Interviewer: The target is hydroxymyristoyl-ACP dehydratase from Aquimarina: MTTLSILKELPYQKPFLFVDRIIHVNEQQITGTYTFLEDEYFYKGHQKKEPVTPGFILIECMSQIGLVSLGIYLFRNELRDEPLGVAITDTNIHFYTSVLPGEKVTVISDKEYFKFNILKCKMVMYDSKQNLIAKGTITAKLTP

The starting nanobody, numbered sequentially along its chain, is: EVQLVESGGGLVQAGGSLRLSCVASGITNNFPYAAWYRQPPGNERDWVATISDDSTTYADSVKGRFTVSRDNAKNTLYLQMNSLEPEDTATYYCWDAIREIWGQGTLVTVSS

Structure prediction before any mutation:
Amino acid sequence: MTTLSILKELPYQKPFLFVDRIIHVNEQQITGTYTFLEDEYFYKGHQKKEPVTPGFILIECMSQIGLVSLGIYLFRNELRDEPLGVAITDTNIHFYTSVLPGEKVTVISDKEYFKFNILKCKMVMYDSKQNLIAKGTITAKLTP
Amino acid sequence: EVQLVESGGGLVQAGGSLRLSCVASGITNNFPYAAWYRQPPGNERDWVATISDDSTTYADSVKGRFTVSRDNAKNTLYLQMNSLEPEDTATYYCWDAIREIWGQGTLVTVSS
Repeated sequence: MTTLSILKELPYQKPFLFVDRIIHVNEQQITGTYTFLEDEYFYKGHQKKEPVTPGFILIECMSQIGLVSLGIYLFRNELRDEPLGVAITDTNIHFYTSVLPGEKVTVISDKEYFKFNILKCKMVMYDSKQNLIAKGTITAKLTP
Repeated sequence: EVQLVESGGGLVQAGGSLRLSCVASGITNNFPYAAWYRQPPGNERDWVATISDDSTTYADSVKGRFTVSRDNAKNTLYLQMNSLEPEDTATYYCWDAIREIWGQGTLVTVSS
């Protein structure tokens, strides 16, 4: 399965797609990137005078790159009638640095647990200057 | 401008050890995420090991024999390779995932 195939199988589209590229993927790890657009819909309301990427949008970006994309890869050899189902069950994310409009982020995710269709990943997010933006864990139930 | 330079490759007998280094130049930051890859003759690049902030991961073929580490003060990534086998013969590359740059590679030849 190619990294481009993973992008095609993502169950997201604009304006709620936060994956530009999958750089690397294997059974244990995935790395991908996204550049937040200057005109993303949420900047108009968050925060009124100085837009910044909401923390929950950063969590969604981390989930789309680090968990959902890896889940697609992990189920690559199974035939499916529908897109991979994903239900997030737990998040524990700490934030260190803000992400502004126009900034590129890199998400790196390590598989911590994958049993009984439950995927837990340890993730980190960096900006283009290698500053730590966020890190922690996300867990989801996957439905192939 | 950032460049990655690998060193420490060479010819070694099976069962021997080598330590590879990857030095980043033109930066003042450490390696928050980096990896080692290898390209056996006539083959594609294969993932070997990854180091991120507080974790390391390894390909099954090298687990227990190879150790990745770094020295943030020197902007240097290391790969300690022990119990080398002829199948480990490859050009070894370091990879900075955030900047999306590769080093030029260092050749490791393991003779039987």

Designer: All structures and binding effects here are predicted, not measured.

Interviewer: Would Y33->V make the binder better?

Designer: Probably not; it looks unchanged. This CDR1 tyrosine hydrogen-bonds to target Q29 and T31 and rests against I108. Valine loses both bonds but touches target I108 and Y126, apparently an even trade. The starting design remains the incumbent.

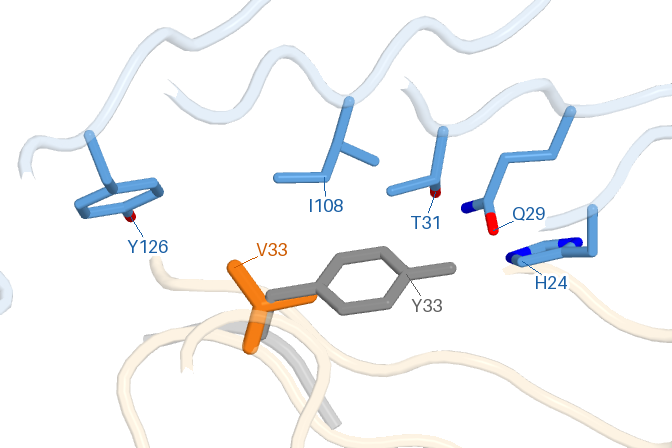
Y33->V, with the old side chain gray, the new one orange, and target residues including Q29, T31, I108 and Y126 blue. These views use one predicted model apiece and draw its polar contacts as dashes; some don't hold up in repeat predictions, and the text doesn't count them.

Interviewer: How is binding affected by P32->N together with Y33->V?

Designer: Positively, in the prediction, and both carry forward. Proline's packing against target Y126 and Q130 gives way to hydrogen bonds from both new residues to Q130, although binder R99 loses its own. Since valine alone is neutral, removing proline may free the CDR1 backbone to bond.

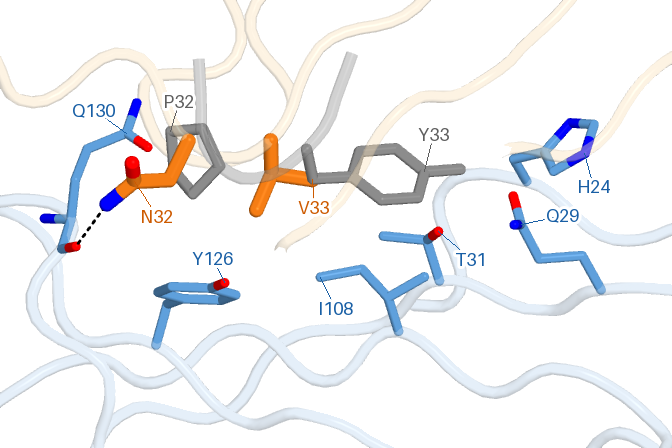
P32->N and Y33->V near target I108, Y126 and Q130.

Interviewer: Is D96->G tolerated without loss of affinity?

Designer: No, predicted affinity falls sharply. This CDR3 aspartate hydrogen-bonds to target Q130, and with glycine no reliable binding pose emerges. Added loop flexibility may contribute.

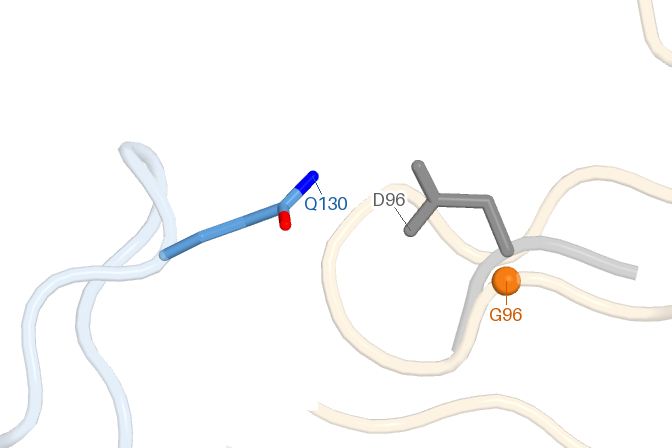
D96->G near target Q130.

Interviewer: What is expected from N30->V with D96->G?

Designer: Binding is likely much impaired relative to the incumbent, again without a dependable pose. N30 in CDR1 only grazes target K129, Q130 and N131, and replacing it does not rescue the glycine.

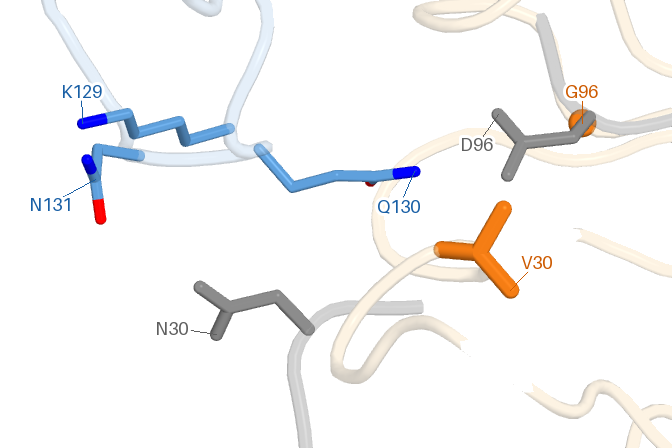
N30->V and D96->G, overlaid on the earlier pose, near target K129, Q130 and N131.

Interviewer: Is S55->N with D96->A likely to harm binding?

Designer: Yes, likely severely, and the binder cannot be placed with confidence. S55 in CDR2 has no steady contact to lose, so suspicion falls on removing the aspartate.

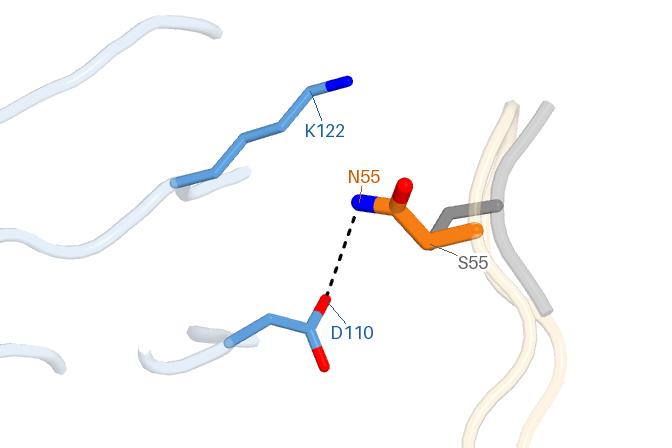
S55->N near target D110 and K122.

Interviewer: Is the variant with T57->L and R99->L a stronger binder than the incumbent?

Designer: No, it is modelled as equivalent and is not kept. In CDR2, L57 leans on target Q29 where threonine hydrogen-bonds to it, while CDR3 position 99 stays peripheral. New bonds from binder N32 and S55 to target Q130 and D110 may compensate.

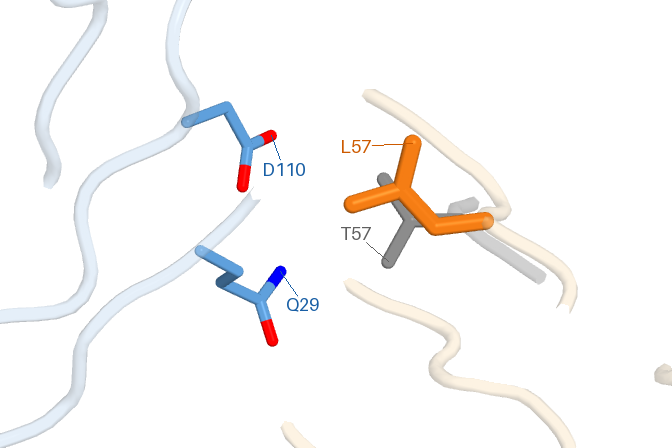
T57->L near target Q29 and D110.

Interviewer: Would W95->I with I98->Q improve the binder?

Designer: Probably not; it looks far worse, with no trustworthy pose. In CDR3, W95 covers target I23, and I98 nestles among target T106, Y126, S128 and Q130. Shrinking one and making the other polar plausibly undermines hydrophobic packing.

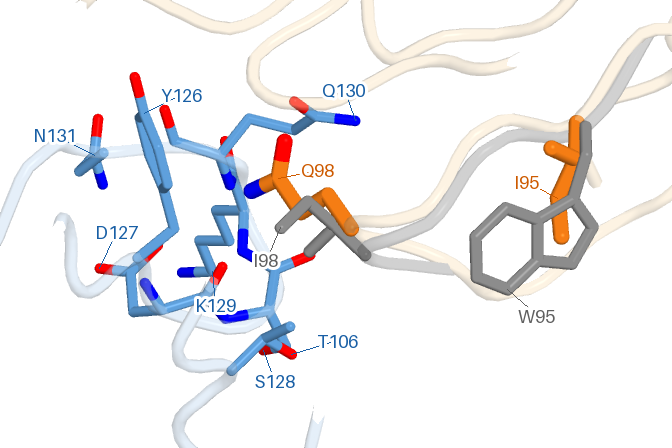
W95->I and I98->Q, overlaid on the earlier pose, with target T106, Y126, S128 and Q130.

Interviewer: How do F31->I and R99->L affect binding?

Designer: Favorably, by prediction, giving a new incumbent. CDR1 position 31 only brushes target Q130 before and after, and L99 skims target S128 and Q130. These contacts do not explain the gain.

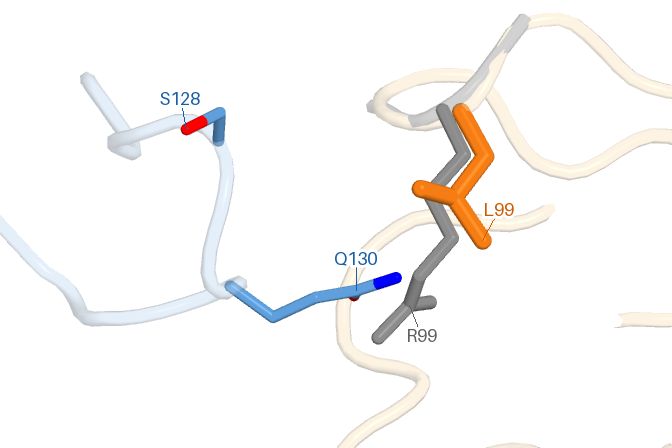
R99->L near target S128 and Q130.

Interviewer: Are N30->R and T57->L tolerated?

Designer: No, computed affinity drops. Position 30 stays marginal, while L57 trades a hydrogen bond to target Q29 and contact with D110 for packing against Q28 and Q29. Binder Y37 loses its bond to target H24, and binder D53 swaps a salt bridge with target K135 for a bond to Y126. The polar losses may outweigh the gains.

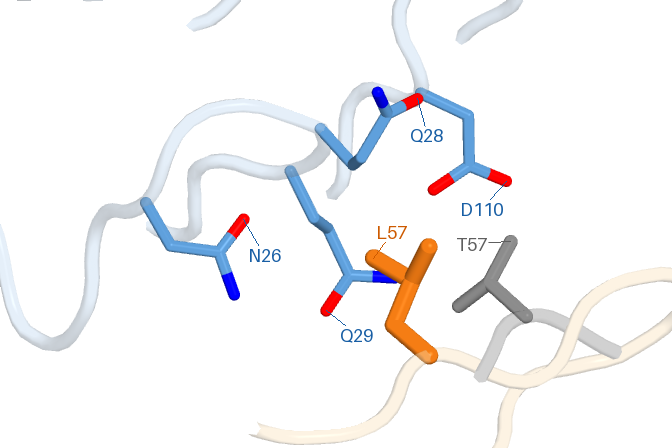
T57->L near target N26, Q28, Q29 and D110.

Interviewer: What is the expected outcome of N29->F with A97->I?

Designer: Likely improved binding, and both carry forward. Binder position 29 in CDR1, previously without a steady partner, now lies against target K129 and Q130. In CDR3, I97 reaches target I108, whereas alanine only grazes T106. The added packing seems to outweigh some lost contacts at binder N32 and V33, though neither replacement can be credited alone.

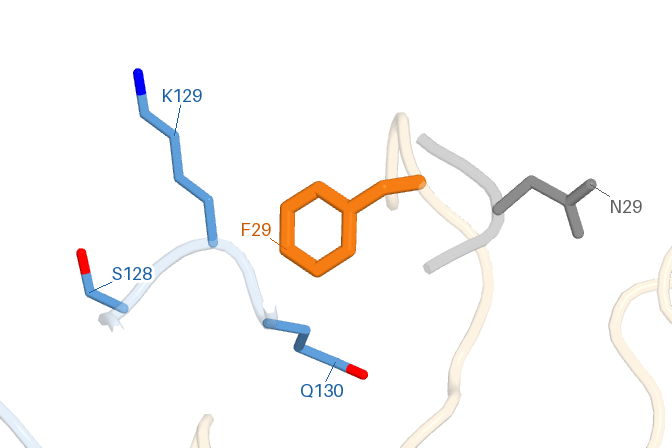
N29->F near target S128, K129 and Q130.

Interviewer: Are A59->L and I98->F likely to be harmful?

Designer: Yes, likely very harmful. CDR2 position 59 hardly meets target Q28 either way. F98 loses target S128, and binder V33 and D53 lose backbone bonds to target Q130 and Y126. The ring may be too bulky here.

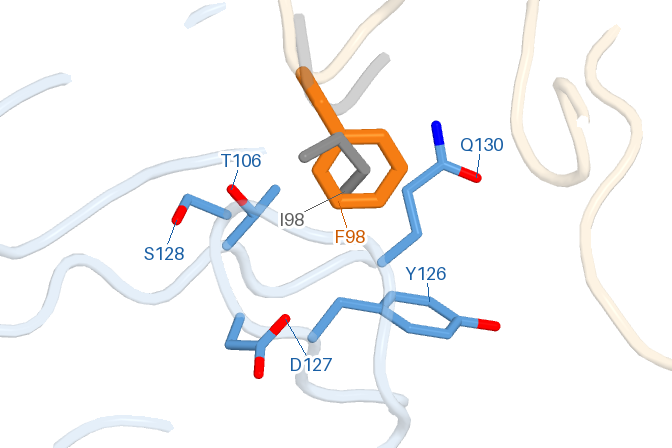
I98->F near target T106, Y126, S128 and Q130.

Interviewer: Does the variant with D53->V and E100->W bind more strongly?

Designer: No, it is predicted to be far weaker. E100 in CDR3 forms salt bridges with target R21 and K104; tryptophan touches R21 and I23 but cannot pair with those charges. In CDR2, V53 contacts target Y126 without the former backbone bond. Lost charge pairing is a plausible cause.

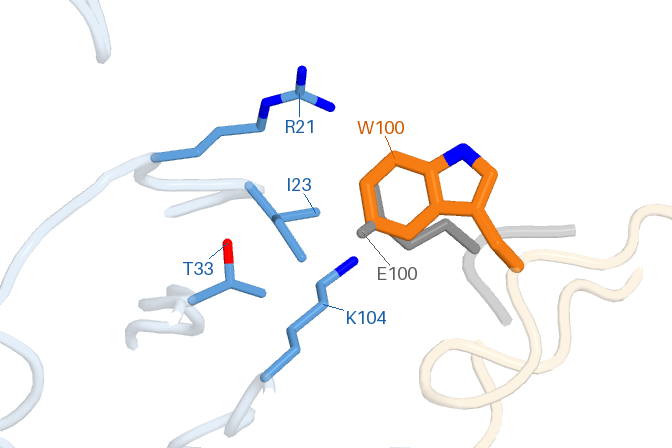
E100->W near target R21, I23 and K104.

Interviewer: Would F29->D with I31->K make the binder better?

Designer: Probably not; it looks worse. K31 gains hydrogen bonds to target Q130 and N131, but D29 gives up the ring's contact with target K129 and Q130. That packing may be worth more than the new bonds.

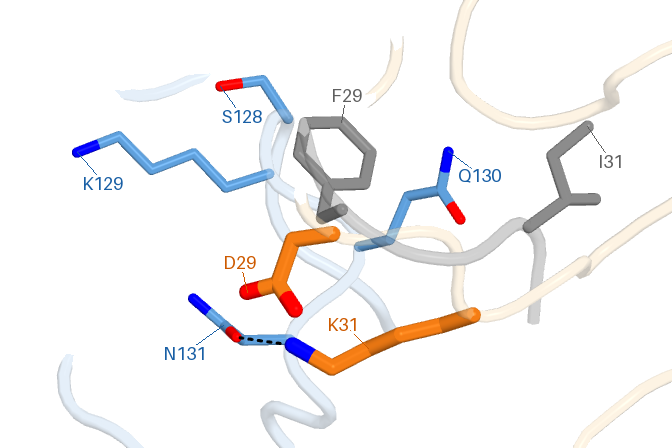
F29->D and I31->K near target K129, Q130 and N131.

Interviewer: How is binding affected by V33->I with D53->Q?

Designer: Hardly at all in the prediction, so the incumbent stays. I33 touches target Q130 instead of bonding to it, and Q53 retains the backbone bond to target Y126. Binder N30 gains a bond to target Q130 as binder D96 loses one, suggesting that aspartate matters for more than that bond.

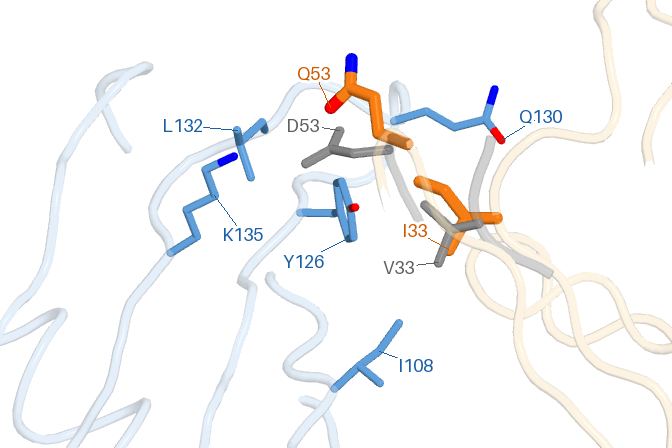
V33->I and D53->Q near target Y126, Q130 and K135.

Interviewer: Is affinity preserved with V33->E and Y58->F?

Designer: No, the predicted loss is large. E33 hydrogen-bonds to target Y126 but puts a charge against hydrophobic I108, which is probably costly. Binder positions 32 and 33 lose backbone bonds to target Q130, and F58 in CDR2 loses a faint contact with target Q28.

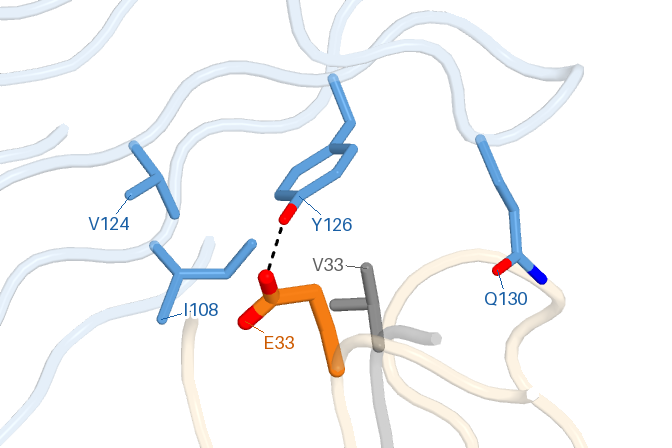
V33->E near target I108, V124, Y126 and Q130.

Interviewer: How should T57->I with W95->D compare with the incumbent?

Designer: Binding is likely impaired. Position 57 still contacts target D110, but D95 loses tryptophan's packing against target I23. A small, charged side chain presumably suits that nonpolar spot poorly.

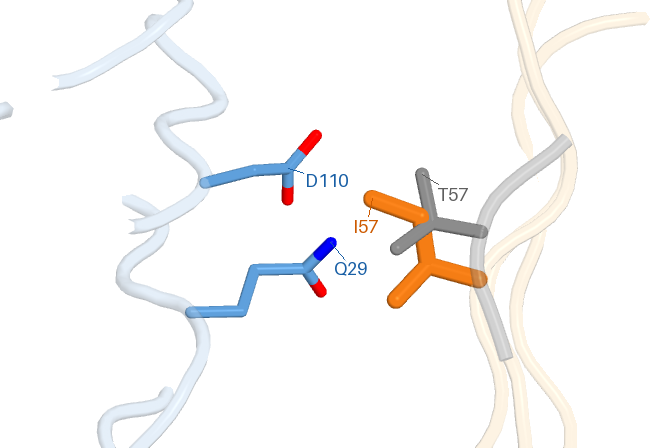
T57->I near target Q29 and D110.

Interviewer: Is D54->S likely to hurt binding?

Designer: No, it is likely beneficial and is kept. The incumbent's CDR2 aspartate has no steady partner, whereas serine makes a backbone hydrogen bond to target K122 and sits against V124. Binder S55 gains a bond to target D110, though binder N32 and V33 lose backbone bonds to target Q130. A small, neutral residue may settle more easily near acidic D110.

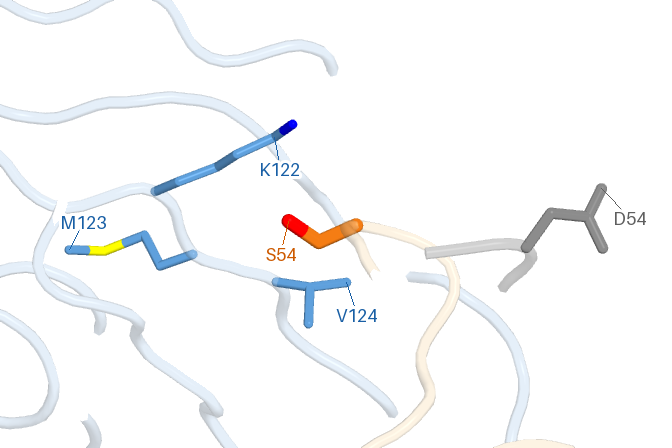
D54->S, with the old binder overlaid on the new pose, near target K122, M123 and V124.

Interviewer: Is the variant with S52->N and I98->L stronger?

Designer: No, it is modelled as weaker. N52 in CDR2 packs more closely against target V124 and Y126, but L98 loses target S128, and binder D96 loses its bond to target Q130. Isoleucine's shape may matter as well as its hydrophobicity.

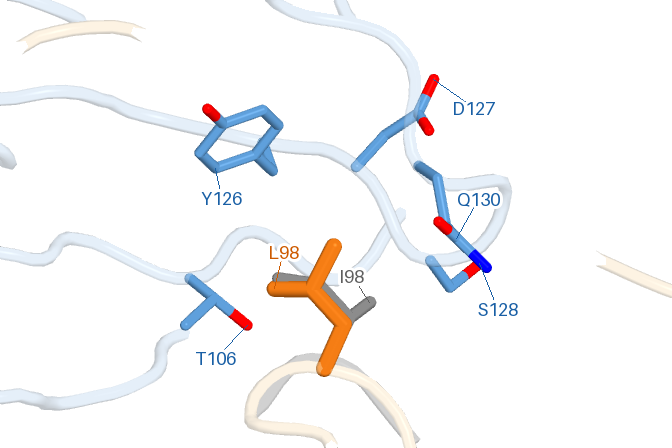
I98->L near target T106, Y126, S128 and Q130.

Interviewer: Which design is best overall?

Designer: The one carrying N29->F, F31->I, P32->N, Y33->V, D54->S, A97->I and R99->L. It is predicted to be far better than the start, with a confidently modelled interface: EVQLVESGGGLVQAGGSLRLSCVASGITFNINVAAWYRQPPGNERDWVATISDSSTTYADSVKGRFTVSRDNAKNTLYLQMNSLEPEDTATYYCWDIILEIWGQGTLVTVSS

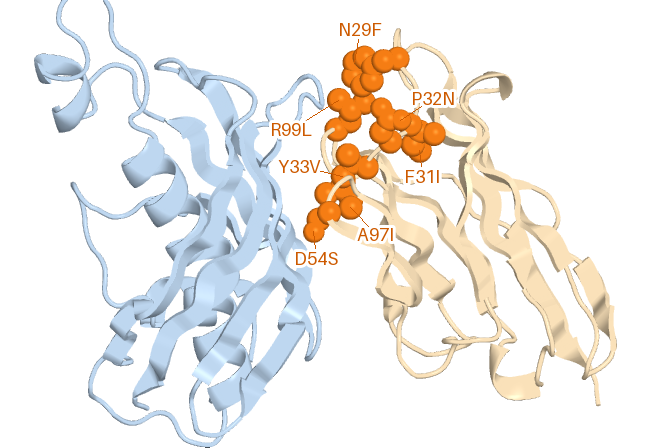
The final complex, with the target pale blue, the binder pale orange and the changed side chains as orange spheres.

Interviewer: What does this target want from a binder?

Designer: The predictions favor hydrophobic CDR3 side chains: W95 on target I23, I97 on target I108, and I98 among target T106, Y126, S128 and Q130. They also favor two acids there, D96 facing target Q130 and E100 pairing with target R21 and K104.

In CDR1, they favor aromatic F29 against target Q130, asparagine over proline at 32, and valine or isoleucine at 33 against target Y126. In CDR2, small, neutral S54 suits target K122 and V124, while polar T50, S55 and T57 supply bonds to target Q29 and D110. Framework Y37 and W47 rest against target H24.

They disfavor glycine or alanine at binder position 96. With less certainty, because those replacements come in pairs, they also disfavor an acid at 29 or 33, a smaller residue at 95, replacing I98, and losing the charge at 100.